# Designing a minibinder against a phage head-tail adapter protein

A tryptophan lay on the strands of the target, a phage head-tail adapter protein, near a phenylalanine, a helix and several loops. The starting binder, 72 residues long, placed two helices across this site.

Target sequence: MVNLDIQSIANEIDYYGTSVTVTEILDKTYSDWGDASYSTQNVTKTAFVQVLSQEDELVKEGIFQSGDKIFWFKGNESGIVRGNRIYHDSKWYEIVEVINHDVAGTTFIIEARAKKI

Starting binder: NNKEEIEEIYKELREGIKKLVEEVEEAEEAAAEAAGDPEAAAAIEEAIEESVQKLLEMIKQILKAWKELQEQ

Structure prediction before any mutation:
Amino acid sequence: MVNLDIQSIANEIDYYGTSVTVTEILDKTYSDWGDASYSTQNVTKTAFVQVLSQEDELVKEGIFQSGDKIFWFKGNESGIVRGNRIYHDSKWYEIVEVINHDVAGTTFIIEARAKKI
Amino acid sequence: NNKEEIEEIYKELREGIKKLVEEVEEAEEAAAEAAGDPEAAAAIEEAIEESVQKLLEMIKQILKAWKELQEQ
Repeated sequence: MVNLDIQSIANEIDYYGTSVTVTEILDKTYSDWGDASYSTQNVTKTAFVQVLSQEDELVKEGIFQSGDKIFWFKGNESGIVRGNRIYHDSKWYEIVEVINHDVAGTTFIIEARAKKI
Repeated sequence: NNKEEIEEIYKELREGIKKLVEEVEEAEEAAAEAAGDPEAAAAIEEAIEESVQKLLEMIKQILKAWKELQEQ
């Protein structure tokens, strides 16, 4: 009932959103000398992209800078976690905050706040 | 030109999300309070579905408007 209507938001994002590349961290391994090494995977995902400007409260509060981005993903999208990186418009962004917007115990949209690297 | 419209879209999306979350939470609390009254519970369930559907349609229209602005 409510879950069916929430899934329609995911379909809308897939239909109208734009492609971004998300770098997902898969595994952590160590060298014989103790250096950490990570395997990663680049996965194309669909998002709406919000470019932060001086008018945004997050920028006015000093938390983010103009040119940082918020990426809006469907609620069931995987790999949207702090520390992962997003490539869009020839630039890289690091996810620093993830807000899962829940309705009736189900995430219907994910807000990924990312700083330009 | 489109910068102000795009920033308004962001505000509308965030406000729409907030209203949807708040409306469903309040409605679920009201439905729980009416659990012993089947007629009241049914009326609350109908209002919940109607309210949620309206907010979901609003959010979908915001996303569509966002896409249309980016194609300009």

All structures were computed, and the effect of each edit was inferred from the modelled interface rather than measured. Each variant was built on the current lead, the best design up to that point, and compared with it. Edits always refer to the binder.

## 1. Y10F

The binder was changed by Y10F, and predicted binding was impaired. Tyr10, on the first helix, had rested against the target's Gln50. Phenylalanine also reached Val49 and Trp72, but elsewhere the binder's Leu20 lost the target's Val103 and its Trp66 lost Gln50. Removing the hydroxyl may have unsettled the wider fit.

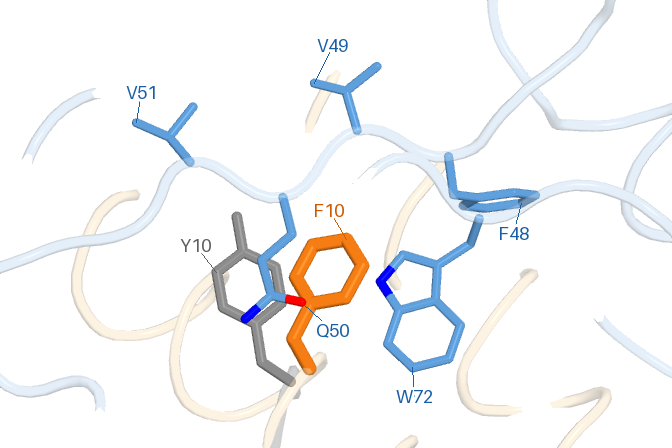
Y10F beside the target's Val49, Gln50 and Trp72, with the old side chain gray, the new one orange and target residues blue. Dashes in these pictures mark polar contacts in a single prediction; the text counts only contacts that most of the models share.

## 2. L20T

As a result of L20T, much predicted affinity was lost. Leu20, on the first helix, had lain against the target's Val103 and Phe108. With threonine, the binder could not be placed reliably. A short, polar side chain probably covered this hydrophobic patch poorly.

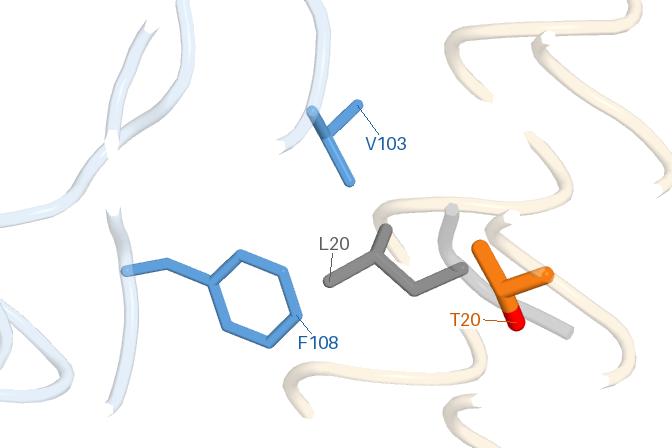
L20T near the target's Val103 and Phe108.

## 3. I59V

By the model's reckoning, the I59V variant was a far weaker binder than the current lead. Ile59, on the second helix, had touched the target's Ile9, and valine left no dependable binding arrangement. Only one carbon was removed, suggesting a close fit against the target or between the binder's own helices.

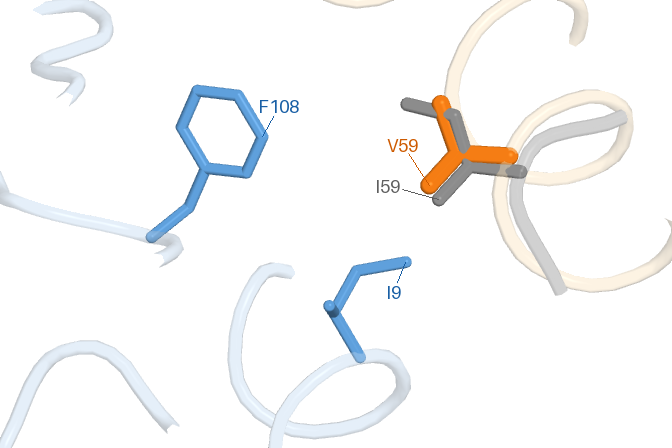
I59V near the target's Ile9 and Phe108.

## 4. I17N

Following I17N, the binder was predicted to bind much more weakly. Ile17 had nestled among the target's Trp72, His101, Phe108 and Ile109. No convincing complex emerged with asparagine, probably because its amide would have had to shed water in a largely nonpolar pocket.

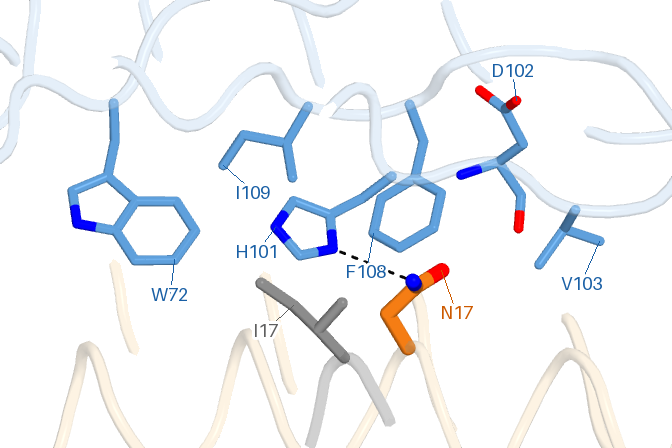
I17N among the target's Trp72, His101, Phe108 and Ile109.

## 5. Y10W+R14L+L20Q

When Y10W+R14L+L20Q was introduced, the computed verdict was severe impairment. The docking became uncertain. These edits enlarged the ring beside the target's Gln50, removed Arg14's salt bridge to the target's Glu111, and put an amide where leucine had met Val103 and Phe108. The last change echoed L20T, but the three effects could not be separated.

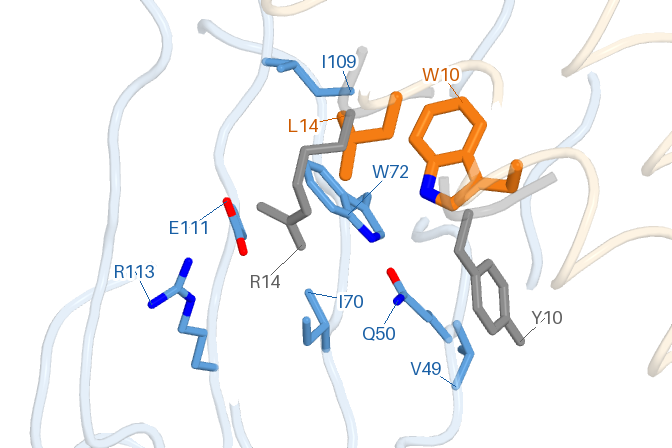
R14L and Y10W near the target's Gln50, Trp72, Glu111 and Arg113.

## 6. Y10F+E28Q+K67D

Y10F+E28Q+K67D made the binder bind worse in the prediction. Phe10 touched the target's Gln50 and Trp72, Gln28 only grazed the Ala104 that glutamate had leaned on, and Asp67 stayed against Tyr16 as lysine had. The binder's Ile59 gained the target's Phe108, while its Trp66 lost Gln50 and Trp72. Y10F had been unfavorable alone, so the other edits were not necessarily harmful.

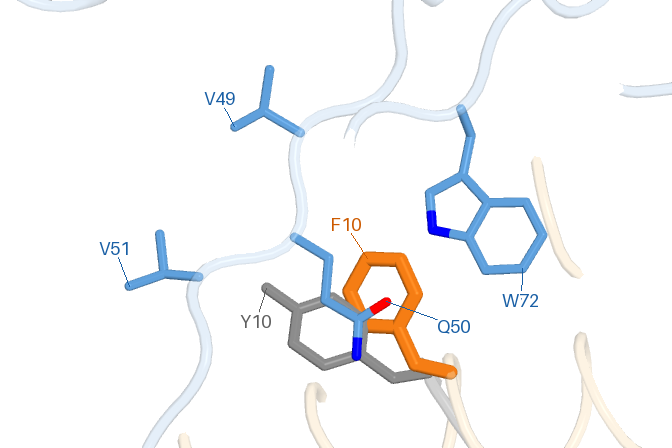
Y10F beside the target's Val49, Gln50 and Trp72.

## 7. K67Q

The binder was changed by K67Q, and modelled binding declined. Lys67, late in the second helix, had lain along the target's Tyr16. Glutamine kept that contact and added the target's Phe48, so the contacts did not explain the decline.

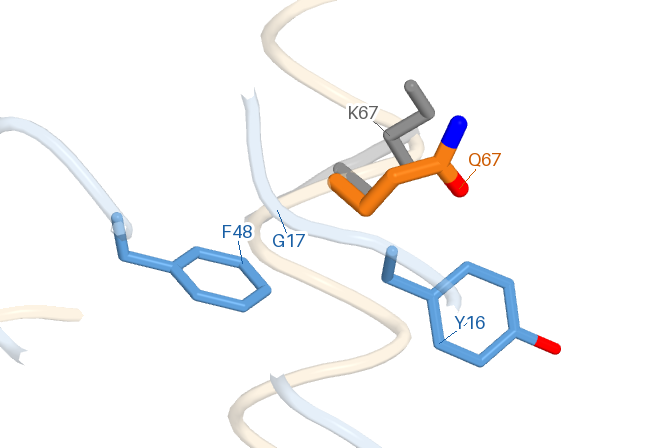
K67Q beside the target's Tyr16 and Phe48.

## 8. L13M+E28I+E49D

As a result of L13M+E28I+E49D, predicted affinity fell sharply, and the binder found no settled position. Leu13 had touched the target's Trp72 and Glu28 its Ala104, whereas the binder's Glu49 had no consistent partner. Flexible methionine may have fitted the tryptophan less well, but no variant tested that alone.

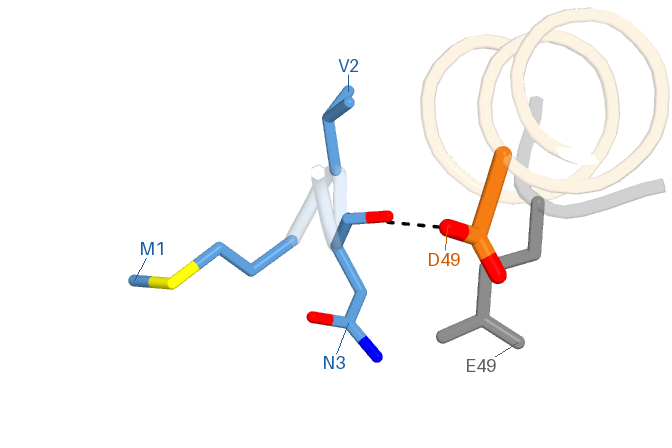
E49D near the target's Met1, Val2 and Asn3.

## 9. L20V+L63E+K67R

By the model's reckoning, L20V+L63E+K67R bound far more weakly than the current lead, with no trustworthy placement. Valine shortened the side chain facing the target's Val103 and Phe108, and arginine replaced the lysine at its Tyr16. Leu63 had met the target's Glu12 and Phe48, so glutamate there would bring like charges together beside an aromatic ring. That was one plausible cause among several.

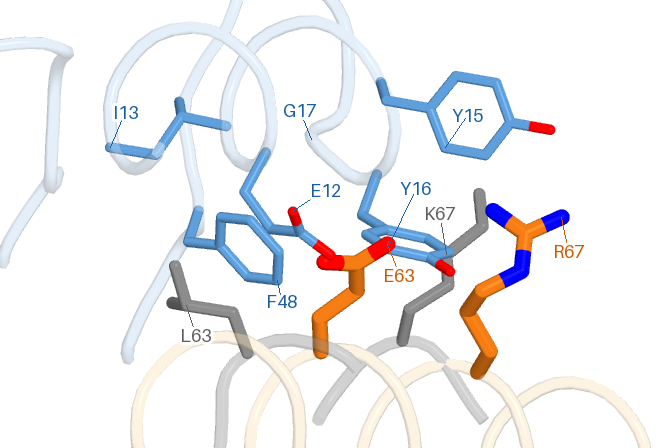
L63E and K67R, laid onto the earlier design's pose, near the target's Glu12, Tyr16 and Phe48.

## 10. L56I

Following L56I, the binder was expected to bind more strongly. Leu56, on the second helix, had touched the target's Ile9, and isoleucine reached Asp5 as well. The binder's Leu63 gained the target's Ile13, although its Glu7 lost a hydrogen bond to Ser53. Moving the side chain's branch apparently improved the fit along the target's helix. This variant became the current lead.

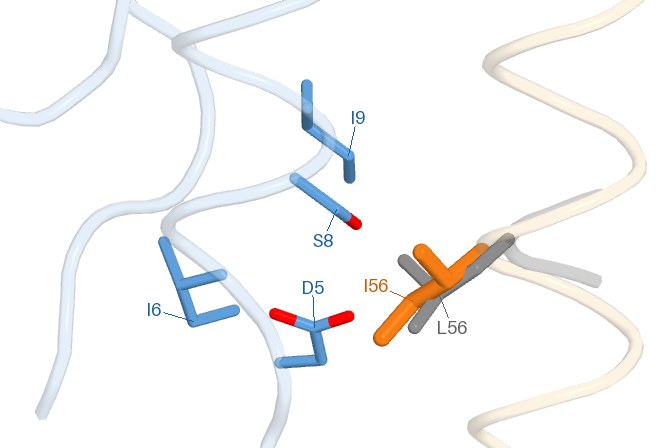
L56I beside the target's Asp5 and Ile9.

## 11. K67H

When K67H was introduced, the computed verdict was improvement. Histidine kept lysine's contact with the target's Tyr16 and added a hydrogen bond to that residue's backbone. Its compact ring may have combined packing and bonding in a way glutamine had not. K67H joined L56I in the current lead.

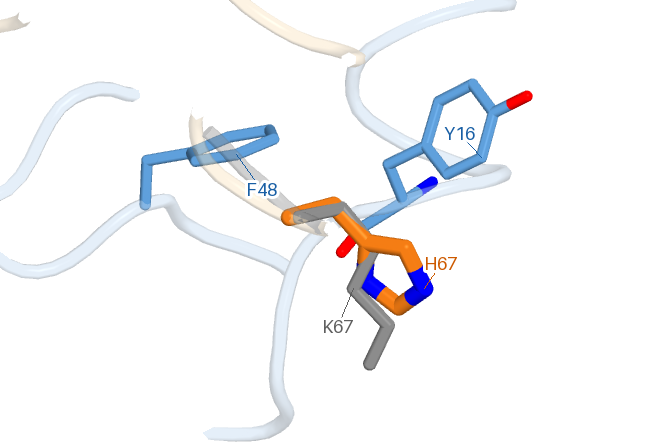
K67H beside the target's Tyr16 and Phe48.

## 12. Y10F

Y10F, now made on the updated lead, made predicted binding far worse. Both tyrosine and phenylalanine rested on the target's Gln50, so the contacts offered no explanation. Still, a repeated loss on a different background suggested that the hydroxyl mattered at this partly polar site.

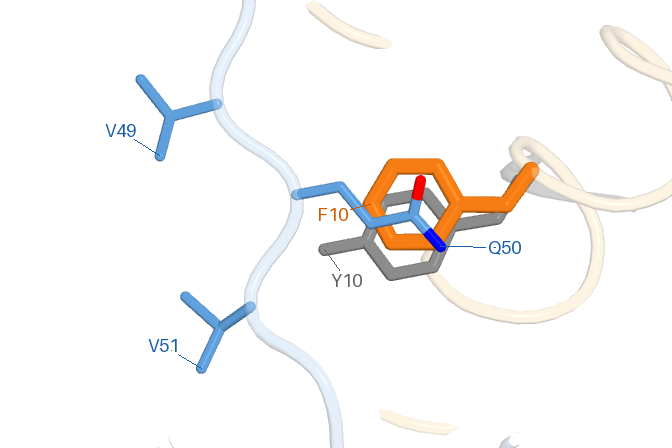
Y10F near the target's Val49, Gln50 and Val51.

## 13. E7D+E28L+K60Q

The binder was changed by E7D+E28L+K60Q, and predicted binding was greatly impaired. Asp7 lacked the hydrogen bond to the target's Ser53 that Glu7 made in the current lead, and remained near the like-charged Glu55. Leu28 met the target's Ala104 more fully. Gln60 kept lysine's contacts with the target's Ser8, Ile9 and Glu12 and hydrogen-bonded to Ser8 and Glu12. These gains may not have offset the lost bond or the lost positive charge near Glu12.

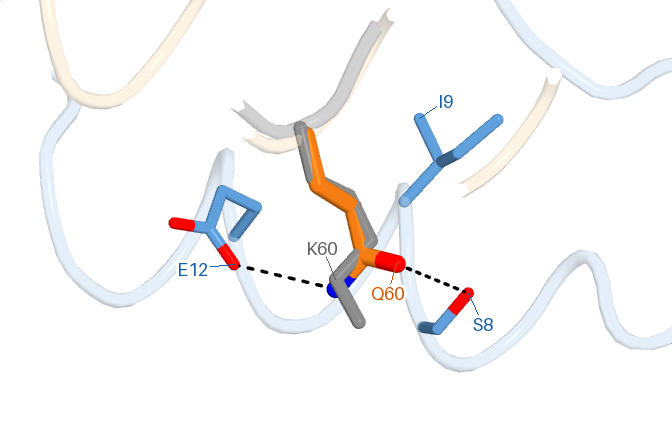
K60Q beside the target's Ser8, Ile9 and Glu12.

## 14. I17T+E28M+L63M

As a result of I17T+E28M+L63M, modelled affinity dropped steeply. Thr17 held the target's Trp72, His101 and Phe108 but lost Ile109. Met28 had no stable partner, and Met63 kept leucine's contacts with the target's Glu12, Ile13 and Phe48.

Elsewhere, the binder's Arg14 switched its salt bridge from the target's Glu111 to Asp56, Lys60 left Ile9, and Trp66 left Gln50, although Tyr10 gained a hydrogen bond to the target's Val49 backbone. An underfilled pocket at position 17 would agree with I17N, but the edit was not isolated.

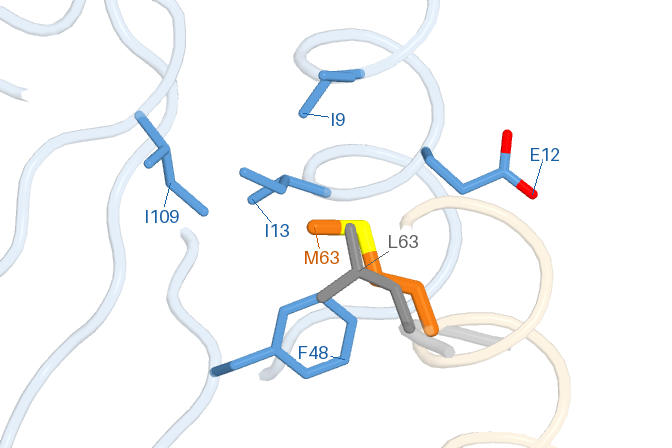
L63M among the target's Glu12, Ile13 and Phe48.

## 15. E7R

By the model's reckoning, the E7R variant was about as good a binder as the current lead. Glu7, early in the first helix, had hydrogen-bonded to the target's Ser53 while sitting near the acidic Glu55 and Asp56. Arginine gave up that bond for a salt bridge to Glu55, perhaps an even trade. The lead was unchanged.

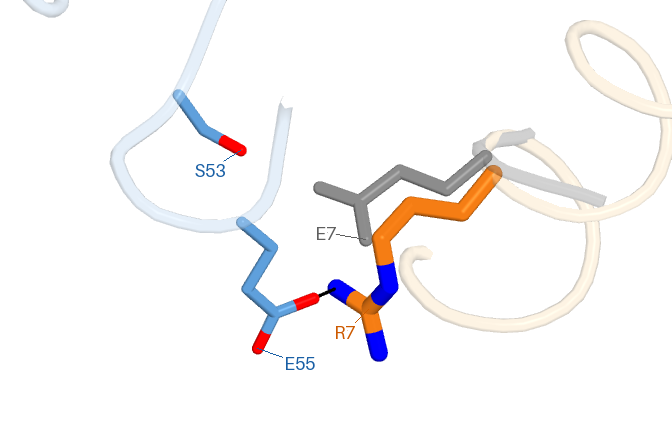
E7R beside the target's Ser53 and Glu55.

## 16. E7R+V52G+W66I

Following E7R+V52G+W66I, the binder was predicted to bind more strongly. Arg7 lay against the target's Glu55 and Asp56, this time without a salt bridge. Gly52 only brushed the target's Leu4, which valine had contacted. Trp66 had spanned the target's Phe48, Val49, Gln50 and Trp72, whereas isoleucine kept only Phe48.

Meanwhile, the binder's Tyr10 gained the target's Trp72 and a hydrogen bond to the Val49 backbone, and its Glu45 reached Met1. Smaller side chains may have let the binder settle differently. E7R alone had been neutral, but credit could not be assigned within the combination. All three edits entered the current lead.

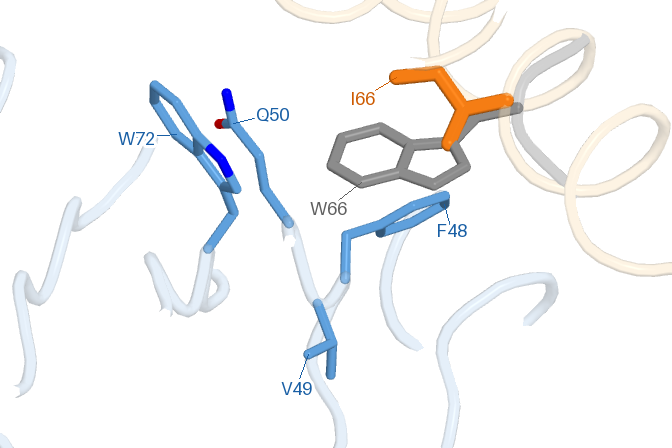
W66I near the target's Phe48, Val49, Gln50 and Trp72.

## 17. V21E+K64R+E68S

When V21E+K64R+E68S was introduced, the computed verdict was essentially no change. Glu21 kept valine's contact with the target's Phe108 and hydrogen-bonded to His101. Arg64 stayed on the target's Tyr16 and added a salt bridge to Glu12, while position 68 had no lasting contact before or after. The cost of shedding water may have cancelled the new polar bonds. These edits were not kept.

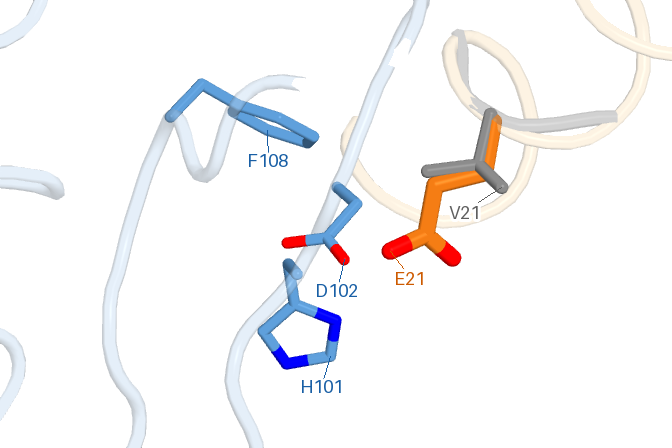
V21E beside the target's His101 and Phe108.

## 18. N1S

N1S made no appreciable difference to predicted binding. Neither asparagine nor serine at the binder's amino terminus engaged the target consistently, and the current lead stayed as it was.

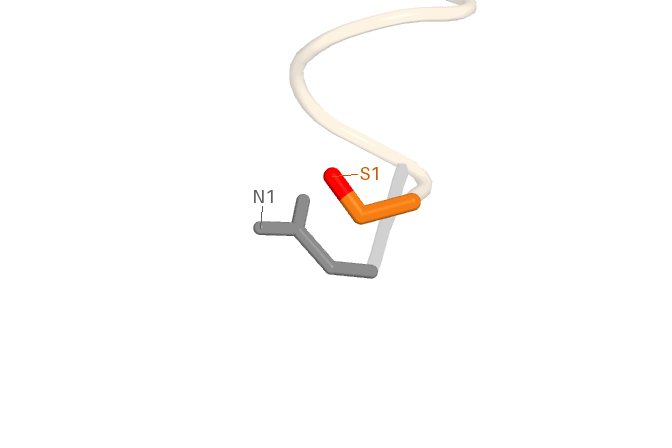
N1S, with no target residue close enough to be drawn.

## The final design

Variant 16 was the best overall, carrying E7R+V52G+L56I+W66I+K67H. It was predicted to bind far better than the starting design, with a confidently modelled interface.

Final binder: NNKEEIREIYKELREGIKKLVEEVEEAEEAAAEAAGDPEAAAAIEEAIEESGQKLIEMIKQILKAIHELQEQ

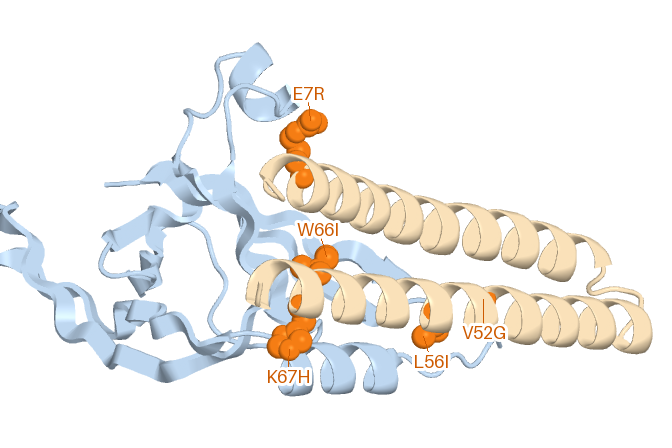
The final complex, with the target pale blue, the binder pale orange and side chains that differ from the start as orange spheres.

## What the target wanted from a binder

On the binder's first helix, the predictions favored substantial hydrophobic side chains: Ile17 in the pocket of the target's Trp72, His101, Phe108 and Ile109, and Leu20 against Val103 and Phe108. They also favored tyrosine at position 10, which finally bonded to the target's Val49 backbone. The binder's Leu13 and Arg14 flanked the target's Trp72, with Arg14 bridging to Glu111, though neither was tested alone.

On the second helix, they favored Ile56 against the target's Ile9, isoleucine over valine at 59, and His67 at the target's Tyr16. The binder's Lys60 and Leu63 lined the target's helix, while its Glu45, Glu49 and Gln53 bonded to the backbone of the target's amino terminus. The smaller Gly52 and Ile66 were favored only as a set with Arg7.

The predictions argued against small polar residues at binder positions 17 and 20, phenylalanine at 10, and glutamine at 67. Extra hydrogen bonds or salt bridges did not reliably raise predicted affinity, and a close fit over the target's hydrophobic residues appeared to matter more.